The target is the bacterial small ribosomal subunit protein uS17.

Target sequence: MSETTVERGTRKVRKGTVVSKSGDKSITVRVERRLLHPIYGKVVKTSKKFHAHDEANVAKVGDTVTIMETRPLSKTKRWRLVSVEEK

Starting nanobody (both chains are numbered sequentially): EVQLVESGGGLVQPGGSLRLSCAASGSISNILYQAWYRQAPGKGRELVAGILAIGATEYADSVKGRFTISRDNAKNTLYLQMNSLRPEDTAVYYCAFEVFNEEYGKALAYWGQGTLVTVSS

Backbone model:
């Protein structure tokens, strides 16, 4: 197989809540994870904020959304809005 | 199991047009991204055009203005309209559907078998 410049395989996907919008087409998404602590055996919640591009400008604060990693070719784009969950 | 089947490839003269189709067999849920890739002999596979679940499209610079990606969600079918074809568009074209797997927090890809497009006079 020849070397490739771009491969399509597994991309990281996160699901979370829009907590803010910044400028046009830019959202901040809070993602929670629930883990069973390996030593204490109880549920631990963590959260992290991700900045994502909403090209269609459709997400609103409070929406549950799915974001996906962009291609590794662009260092200026890391996450993109791929869907908004309907109520 | 889901299978993707491409069709619509063939031999065409420069300046001509082709429309590729990619039909999914079986039930698919949680599609995040649908795309066409191509691979010319001796080269890597490259993204040609993609469409996100939310509807936003993207195109490689080399095909902007000539190719149009579209889909019919009711038929689980992805299309690529290719106009103003050039010899450098000659490649095997593959479709891919990326589907969310909640257990791993990742998109998993289903690939078609590919359909050959040859552009030559």
């Amino acid at each position: 197989m020849s070397e490739t410049t771009v491969e399509r395989g597994t991309r990281k996907v996160r699901k979370g809540t829009v907590v803010s919008k910044s400028g046009d087409k830019s959202i901040t998404v809070r993602v929670e994870r629930r883990l069973l602590h390996p030593i204490y055996g109880k549920v631990v919640k963590t959260s992290k904020k991700f900045h994502a591009h909403d090209e269609a400008n459709v997400a609103k604060v409070g929406d549950t959304v799915t974001i996906m990693e962009t291609r590794p070719l662009s260092k200026t784009k890391r996450w993109r809005l791929v869907s908004v969950e309907e109520k | 199991e889901v299978q993707l089947v491409e069709s619509g490839g063939g031999l065409v003269q420069p300046g001509g047009s082709l429309r590729l189709s990619c039909a999914a067999s079986g039930s698919i849920s949680n599609i995040l991204y649908q795309a066409w890739y191509r691979q010319a002999p001796g080269k890597g596979r490259e993204l040609v055009a993609g469409i996100l679940a939310i509807g936003a499209t993207e195109y490689a610079d080399s095909v902007k203005g000539r190719f149009t990606i579209s889909r019919d969600n009711a038929k689980n079918t992805l299309y690529l309209q290719m106009n103003s074809l050039r010899p450098e568009d000659t490649a095997v074209y593959y479709c891919a559907f990326e589907v969310f797997n909640e257990e791993y927090g990742k998109a998993l890809a289903y690939w078609g078998q590919g359909t050959l497009v040859t552009v030559s006079s």

All structures and binding effects here are computed, not measured, and may be mistaken.

## Variant 1

The starting nanobody has no reliable pose, so its contacts are unknown. What follows from p.Tyr33Phe in CDR1, p.Leu52Pro and p.Ile54Glu in CDR2, and p.Phe100Tyr in CDR3?

Prediction: The variant is expected to bind more weakly. Its pose is also uncertain, so contacts offer no explanation. The starting design remains the baseline.

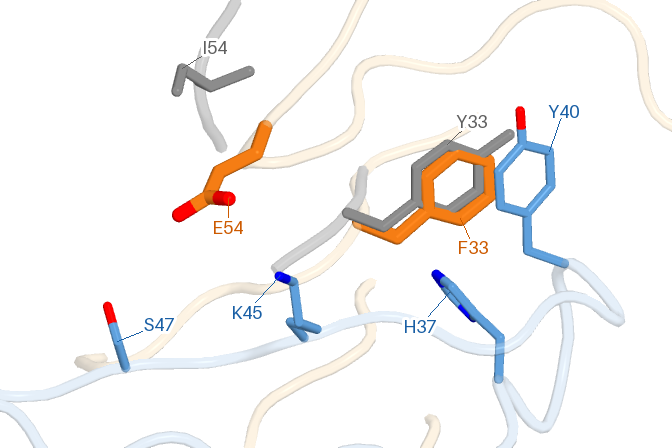
Replacements p.Tyr33Phe and p.Ile54Glu near target His37, Tyr40, Lys45 and Ser47, with the old binder laid onto the new pose (old side chains gray, new orange, target blue). Only one of the repeated predictions is pictured each time, with dashes for its possible hydrogen bonds; some don't hold up in repeat predictions, and the text doesn't count them.

## Variant 2

With the baseline's contacts still unknown, what do p.Ala53Arg in CDR2 and p.Lys106Thr in CDR3 do?

Prediction: Together they are expected to enhance affinity greatly, and this becomes the baseline. A credible pose emerges, with Arg53 against target Ser83 and Thr106 against target Gly9. Removing the lysine may ease repulsion from that basic stretch of the target.

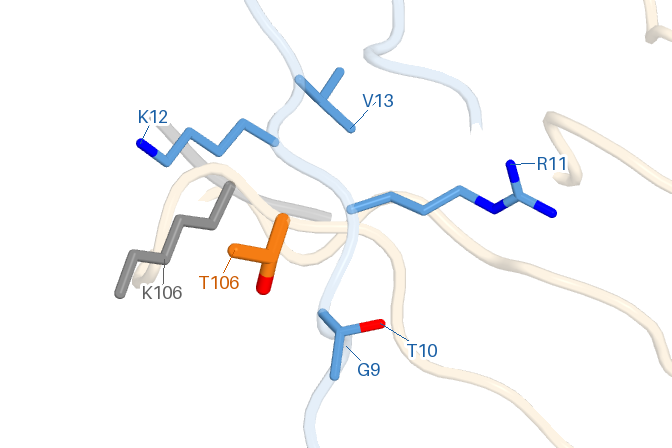
Replacement p.Lys106Thr beside target residues Gly9 through Val13.

## Variant 3

Binder Leu32 rests on target Val13 and Met68, Tyr59 grazes target Leu73, and Tyr110 covers target Thr4 and Val6. How do p.Leu32Phe, p.Tyr59Val and p.Tyr110Gln fare?

Prediction: The set is predicted to be very damaging and is dropped. No dependable pose remains. Phenylalanine may fit the leucine's site poorly, and glutamine lacks tyrosine's broad packing surface.

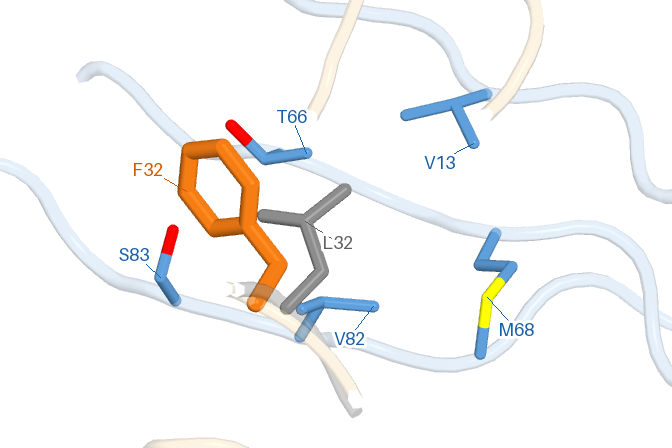
Replacement p.Leu32Phe with target Val13, Met68 and Val82.

## Variant 4

Binder Tyr33 lies against target Arg11 and Met68. Ile54 touches target Val58 and Leu81 through Ser83, bonding to Val82's backbone, while Gly105's backbone bonds to target Val13 and Arg14. What comes of p.Tyr33Glu, p.Ile54Val and p.Gly105Met?

Prediction: This variant is predicted to bind more tightly and becomes the baseline. Glu33 forms salt bridges with target Arg11, Arg71 and Arg80, and binder Glu58 now pairs with Arg71. Val54 and Met105 preserve the backbone bonds. Placing an acid among arginines probably helps, though its effect is not isolated.

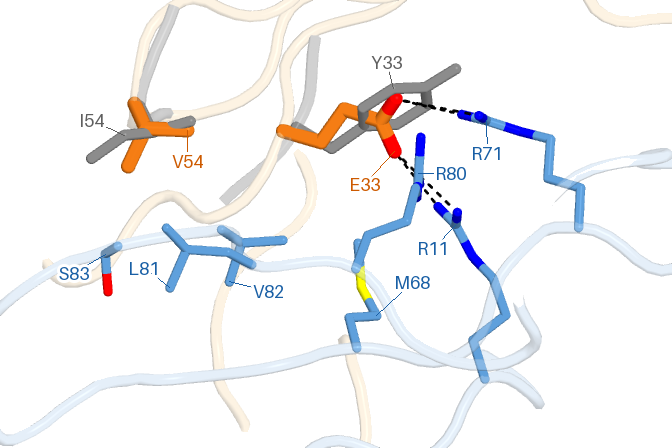
Replacements p.Ile54Val and p.Tyr33Glu with target Arg11, Arg71, Arg80 and Val82.

## Variant 5

Binder Leu52 leans on target Arg80, and Leu108 on target Val6 and Arg8. What happens with the aromatic replacements p.Leu52Trp and p.Leu108Phe?

Prediction: They are expected to reduce affinity, so the baseline stands. Trp52 also reaches target Val82, but Phe108 finds no lasting contact. Binder Glu33 loses target Arg80 and Tyr104 loses target Arg8, suggesting that the rings disturb their neighbours.

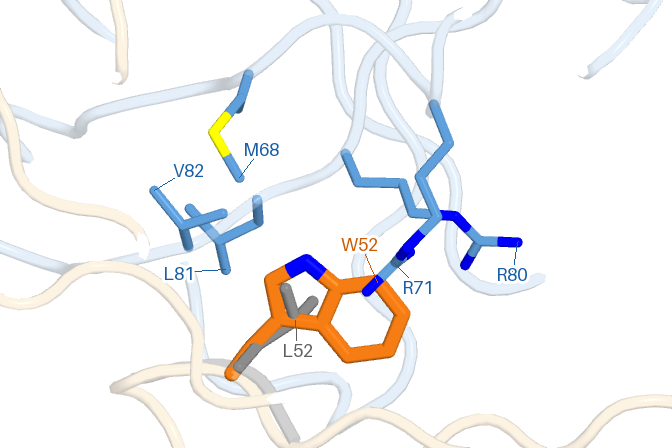
Replacement p.Leu52Trp near target Arg80 and Val82.

## Variant 6

Binder Leu32 spans target Val13, Met68 and Val82. Thr106 skims the target's Gly9–Val13 stretch, and Ala107 shares backbone hydrogen bonds with target Gly9 and Arg11. What is the effect of p.Leu32Val, p.Thr106Leu and p.Ala107Ile?

Prediction: Binding is predicted to weaken sharply, and none is kept. Val32 retains only Val82, and Leu106 meets target Arg8. Ile107 takes over Val13 and Met68 but loses the Arg11 bond, while binder Val54 lets go of Val82. The new packing apparently cannot make up for lost backbone pairing.

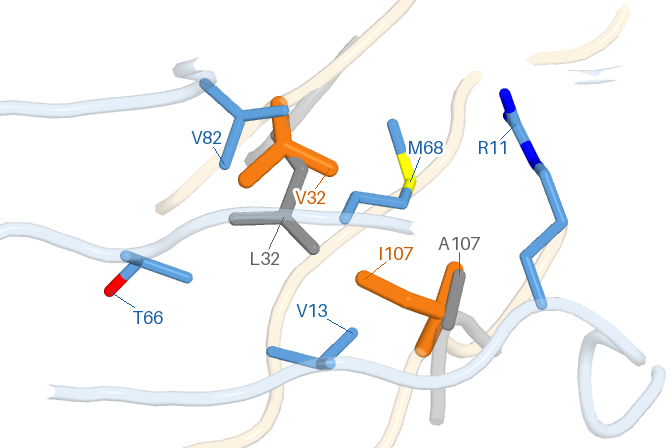
Replacements p.Ala107Ile and p.Leu32Val with target Arg11, Val13, Met68 and Val82.

## Variant 7

In CDR3, Val99 has no stable partner, Phe100 touches target Val13 and Lys15, Tyr104 hydrogen-bonds to target Arg8, and Leu108 meets target Val6 and Arg8. How do p.Val99Leu, p.Phe100Leu, p.Tyr104Asp and p.Leu108Ile affect binding?

Prediction: The combination is predicted to be advantageous and becomes the baseline. Leu99 and Asp104 make no lasting contact, Leu100 keeps Val13, and Ile108 keeps Arg8. Binder Met105 and Thr106 settle onto target Val13 and Gly9, and Ala107 gains a backbone bond with target Thr10. The loop may simply sit better.

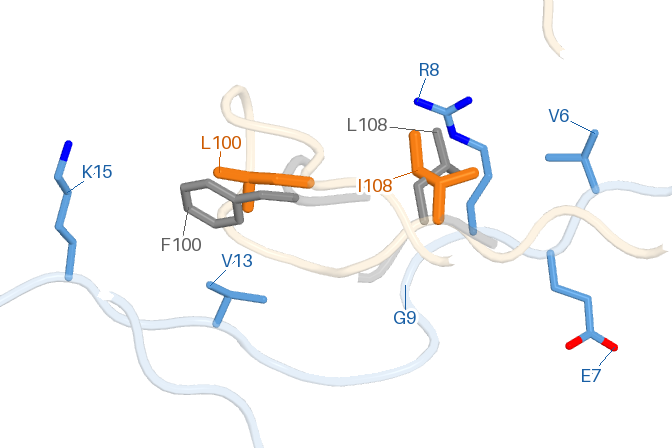
Replacements p.Leu108Ile and p.Phe100Leu with target Val6, Arg8, Val13 and Lys15.

## Variant 8

In CDR2, Leu52 touches target Arg80, Val54 holds target Val82, and Glu58 forms salt bridges with target Arg71 and Arg80. What do p.Leu52Pro, p.Val54Asp and p.Glu58Gln bring?

Prediction: Weaker binding is expected, leaving the baseline unchanged. Asp54 keeps the backbone bond to Val82, but Pro52 and Gln58 only brush the target. Losing the charge at binder position 58 is a likely contributor.

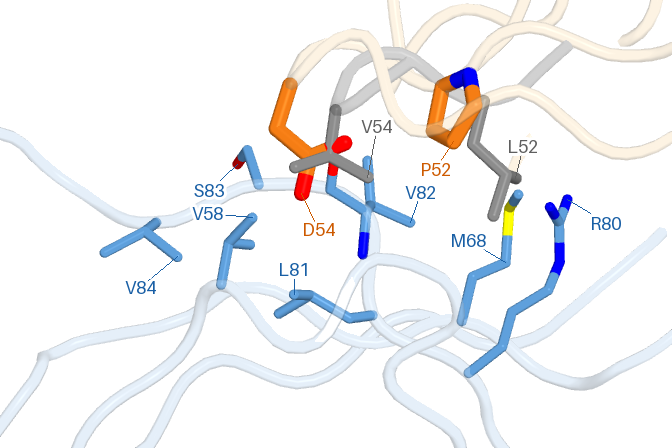
Replacements p.Val54Asp and p.Leu52Pro near target Arg80 through Ser83.

## Variant 9

Binder Leu52 and Leu100 contact target Arg80 and Val13, respectively. What if both shrink, through p.Leu52Val and p.Leu100Gly?

Prediction: The pair is predicted to be harmful and is discarded. Val52 shifts to target Val82, while Gly100 loses contact. Binder Met105 also stops packing against Val13, so that hydrophobic residue is probably less well buried.

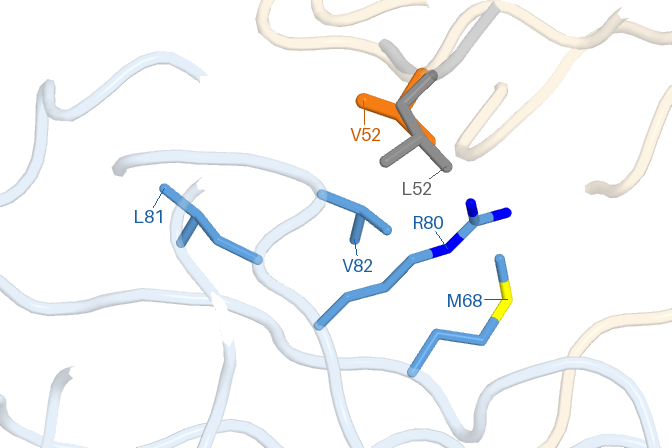
Replacement p.Leu52Val beside target Arg80 and Val82.

## Variant 10

Binder Leu32 sits on target Val13, Met68 and Val82, and Asn101 grazes target Arg8. Met105 lies along target Val13 through Lys15, and Thr106 against target Gly9. Where do p.Leu32Tyr, p.Asn101Asp, p.Met105Trp and p.Thr106Glu lead?

Prediction: The variant is predicted to bind far more weakly and is set aside. Asp101 and Glu106 gain salt bridges with target Arg8 and Lys12. However, Tyr32 trades Met68 for target Thr66, Trp105 loses target Arg14, and binder Ala107 loses its backbone pairing with target Thr10. Poorer fit seems to outweigh the added attraction.

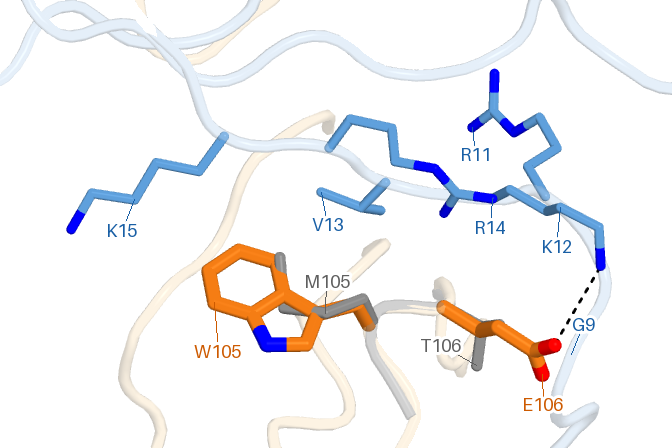
Replacements p.Met105Trp and p.Thr106Glu along target Arg11 through Lys15.

## Variant 11

Binder Leu52 touches target Arg80, Asn101 skims target Arg8, and Thr106 meets target Gly9. How does the target respond to p.Leu52Arg, p.Asn101Asp and p.Thr106Asp?

Prediction: These replacements are expected to reduce affinity, and the baseline stays. Neither aspartate forms a salt bridge. Arg52 sits close to target Arg71 and Arg80, and binder Glu58 loses Arg80, which points to repulsion between like charges.

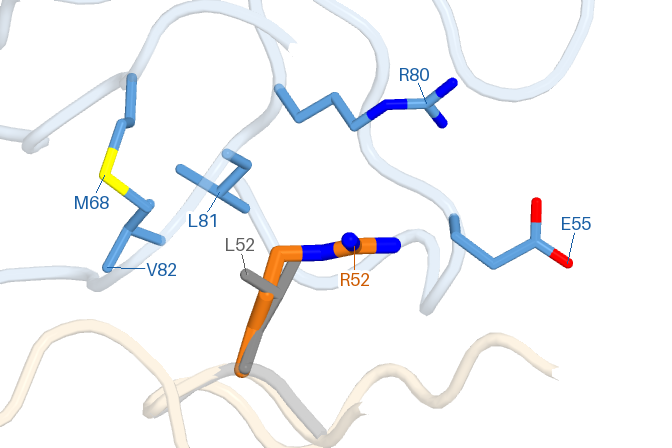
Replacement p.Leu52Arg near target Arg80 and Val82.

## Variant 12

Binder Asn30 in CDR1 has no regular partner, Arg53 rests on target Val82 and Ser83, and Glu58 pairs with target Arg71 and Arg80. What changes with p.Asn30Gly, p.Arg53Lys and p.Glu58Asp?

Prediction: They are predicted to be tolerated, with no clear gain, so the baseline is retained. Gly30 stays out of contact, Lys53 packs as arginine did, and Asp58 keeps only Arg71. Preserving the charges may be enough.

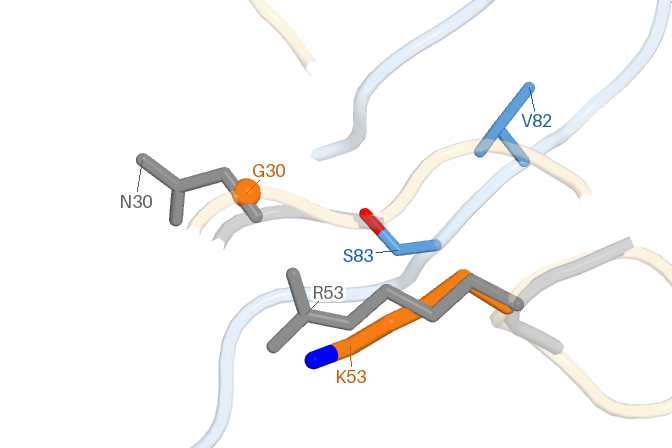
Replacements p.Arg53Lys and p.Asn30Gly, shown with target Val82 and Ser83.

## Variant 13

Binder Glu33 pairs with target Arg11 and Arg71, and Glu58 with Arg71 and Arg80. Leu100 touches target Val13, and Tyr110 target Thr4 and Val6. What results from p.Glu33Tyr, p.Glu58Arg, p.Leu100Met and p.Tyr110Ile?

Prediction: Binding is predicted to weaken greatly, and the variant is dropped. Met100 keeps Val13, but Tyr33 merely rests on target Met68, Ile110 disengages, and Arg58 faces like charges. Exchanging salt bridges for repulsion is probably a major cost.

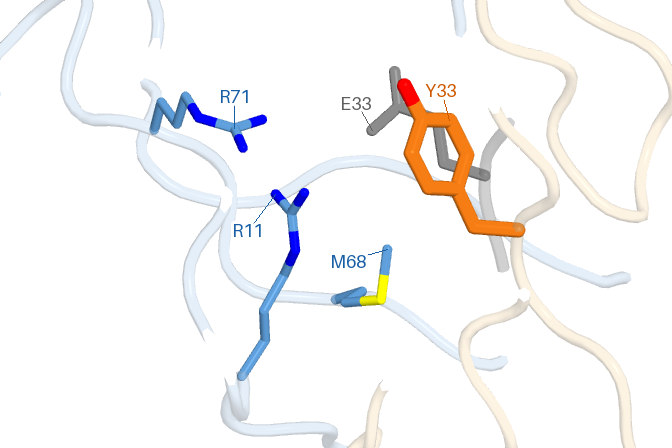
Replacement p.Glu33Tyr with target Arg11, Met68 and Arg71.

## Variant 14

Binder Leu52 contacts target Arg80, while Ala109 pairs with target Glu7 through the backbone. How do p.Leu52Gln and p.Ala109His perform?

Prediction: They are predicted to be highly damaging and are not kept. Gln52 moves to target Val82, and His109 retains the Glu7 bond. Binder Arg53 loses Val82 and Ala107 loses its backbone pairing with target Thr10, but these shifts hardly explain so large a drop.

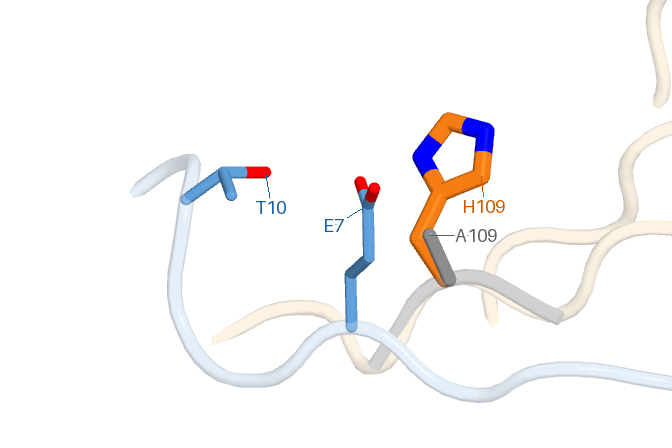
Replacement p.Ala109His beside target Glu7 and Thr10.

## Variant 15

In CDR3, Glu98 engages target Thr10 and Arg11, and Ala107 bonds to the target backbone from Gly9 through Arg11. Ala109 pairs with target Glu7, and Tyr110 covers target Thr4 and Val6. What do p.Glu98Pro, p.Ala107Val, p.Ala109Thr and p.Tyr110Phe do?

Prediction: The variant is expected to bind more weakly, so the baseline holds. Thr109 and Phe110 preserve their contacts, but Pro98 forfeits the salt bridge and Val107 bonds only to Gly9. As with isoleucine earlier, a branched side chain at 107 may hinder backbone pairing.

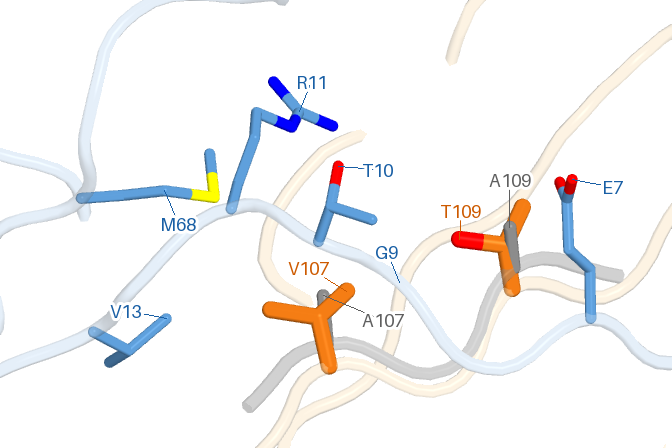
Replacements p.Ala107Val and p.Ala109Thr along target Glu7 and Gly9 through Arg11.

## Variant 16

Binder Arg53 touches target Val82 and Ser83, and Glu58 pairs with target Arg71 and Arg80. What do p.Arg53Lys and p.Glu58Asp do with Asn30 left intact?

Prediction: They are predicted to be harmless but no improvement, and the baseline stays. Lys53 keeps its packing, and Asp58 again holds Arg71 alone. The match with variant 12 suggests that binder position 30 matters little.

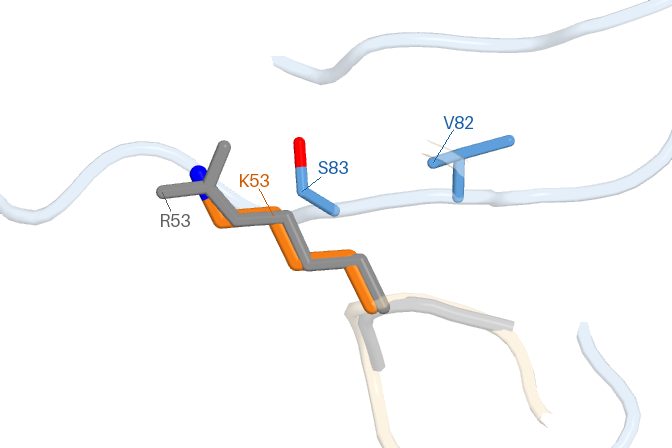
Replacement p.Arg53Lys against target Val82 and Ser83.

## Variant 17

Binder Leu32 packs against target Val13, Met68 and Val82, and Leu52 against target Arg80. Val54 and Ala107 make backbone bonds to target Val82 and Gly9 through Arg11, respectively. What follows from p.Leu32Phe, p.Leu52Val, p.Val54Trp and p.Ala107Asp?

Prediction: Affinity is expected to fall steeply, and the set is discarded. No trustworthy pose survives, as in the earlier variant carrying Phe32. Crowding at several close-fitting sites is plausible, but no single replacement can be blamed.

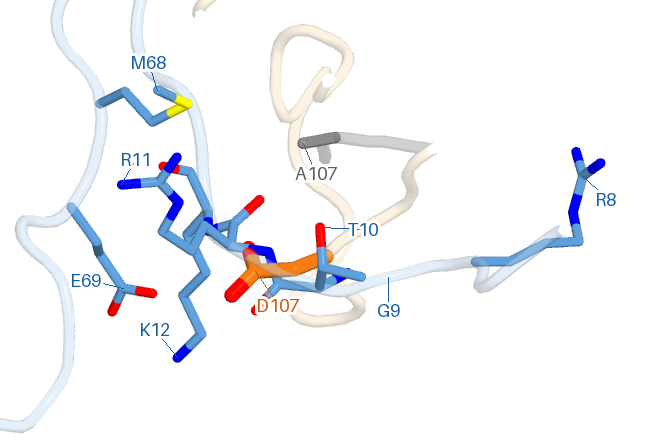
Replacement p.Ala107Asp near target Gly9 through Arg11, with the variant laid onto the earlier design's pose.

## What the predictions favor

The best design is variant 7, which also carries the replacements from variants 2 and 4. It has a confidently modelled interface and is predicted to bind far more tightly than the starting nanobody.

Final sequence: EVQLVESGGGLVQPGGSLRLSCAASGSISNILEQAWYRQAPGKGRELVAGILRVGATEYADSVKGRFTISRDNAKNTLYLQMNSLRPEDTAVYYCAFELLNEEDMTAIAYWGQGTLVTVSS

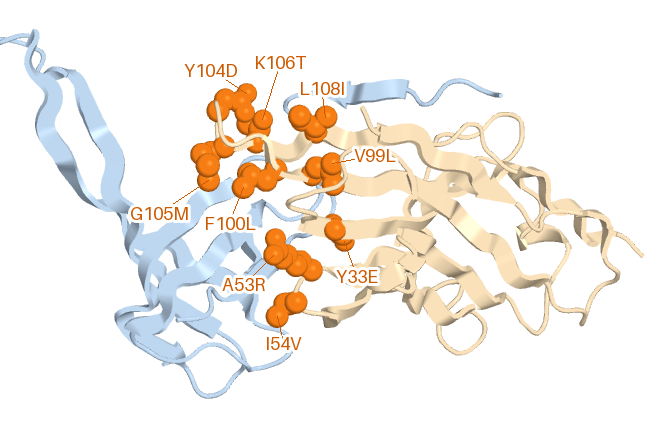
The whole final complex, with the target pale blue, the binder pale orange and side chains that differ from the start as orange spheres.

The predictions favor a binder that pairs backbone to backbone with the target's N-terminal stretch, from Thr5 to Val13. Binder Met105, Ala107, Ala109 and framework Trp111 supply this pairing, best with small side chains at 107 and 109. An aromatic ring at binder position 110 covers target Thr4 and Val6.

Target Arg11, Arg71 and Arg80 call for acids at binder positions 33, 58 and 98, with aspartate also acceptable at 58. The hydrophobic patch of target Val13, Met68 and Val82 suits binder Leu32, flanked by Leu100, Met105 and Val54, whose backbone also bonds to Val82. Binder Leu52 rests on target Arg80, and either arginine or lysine serves at binder position 53.

The models argue against positive charge facing the arginine cluster, larger residues at binder position 107, and replacing binder Leu32 or Leu52. Extra salt bridges do not appear to rescue a poor fit. Because every variant combines replacements, these preferences for individual positions remain inferences.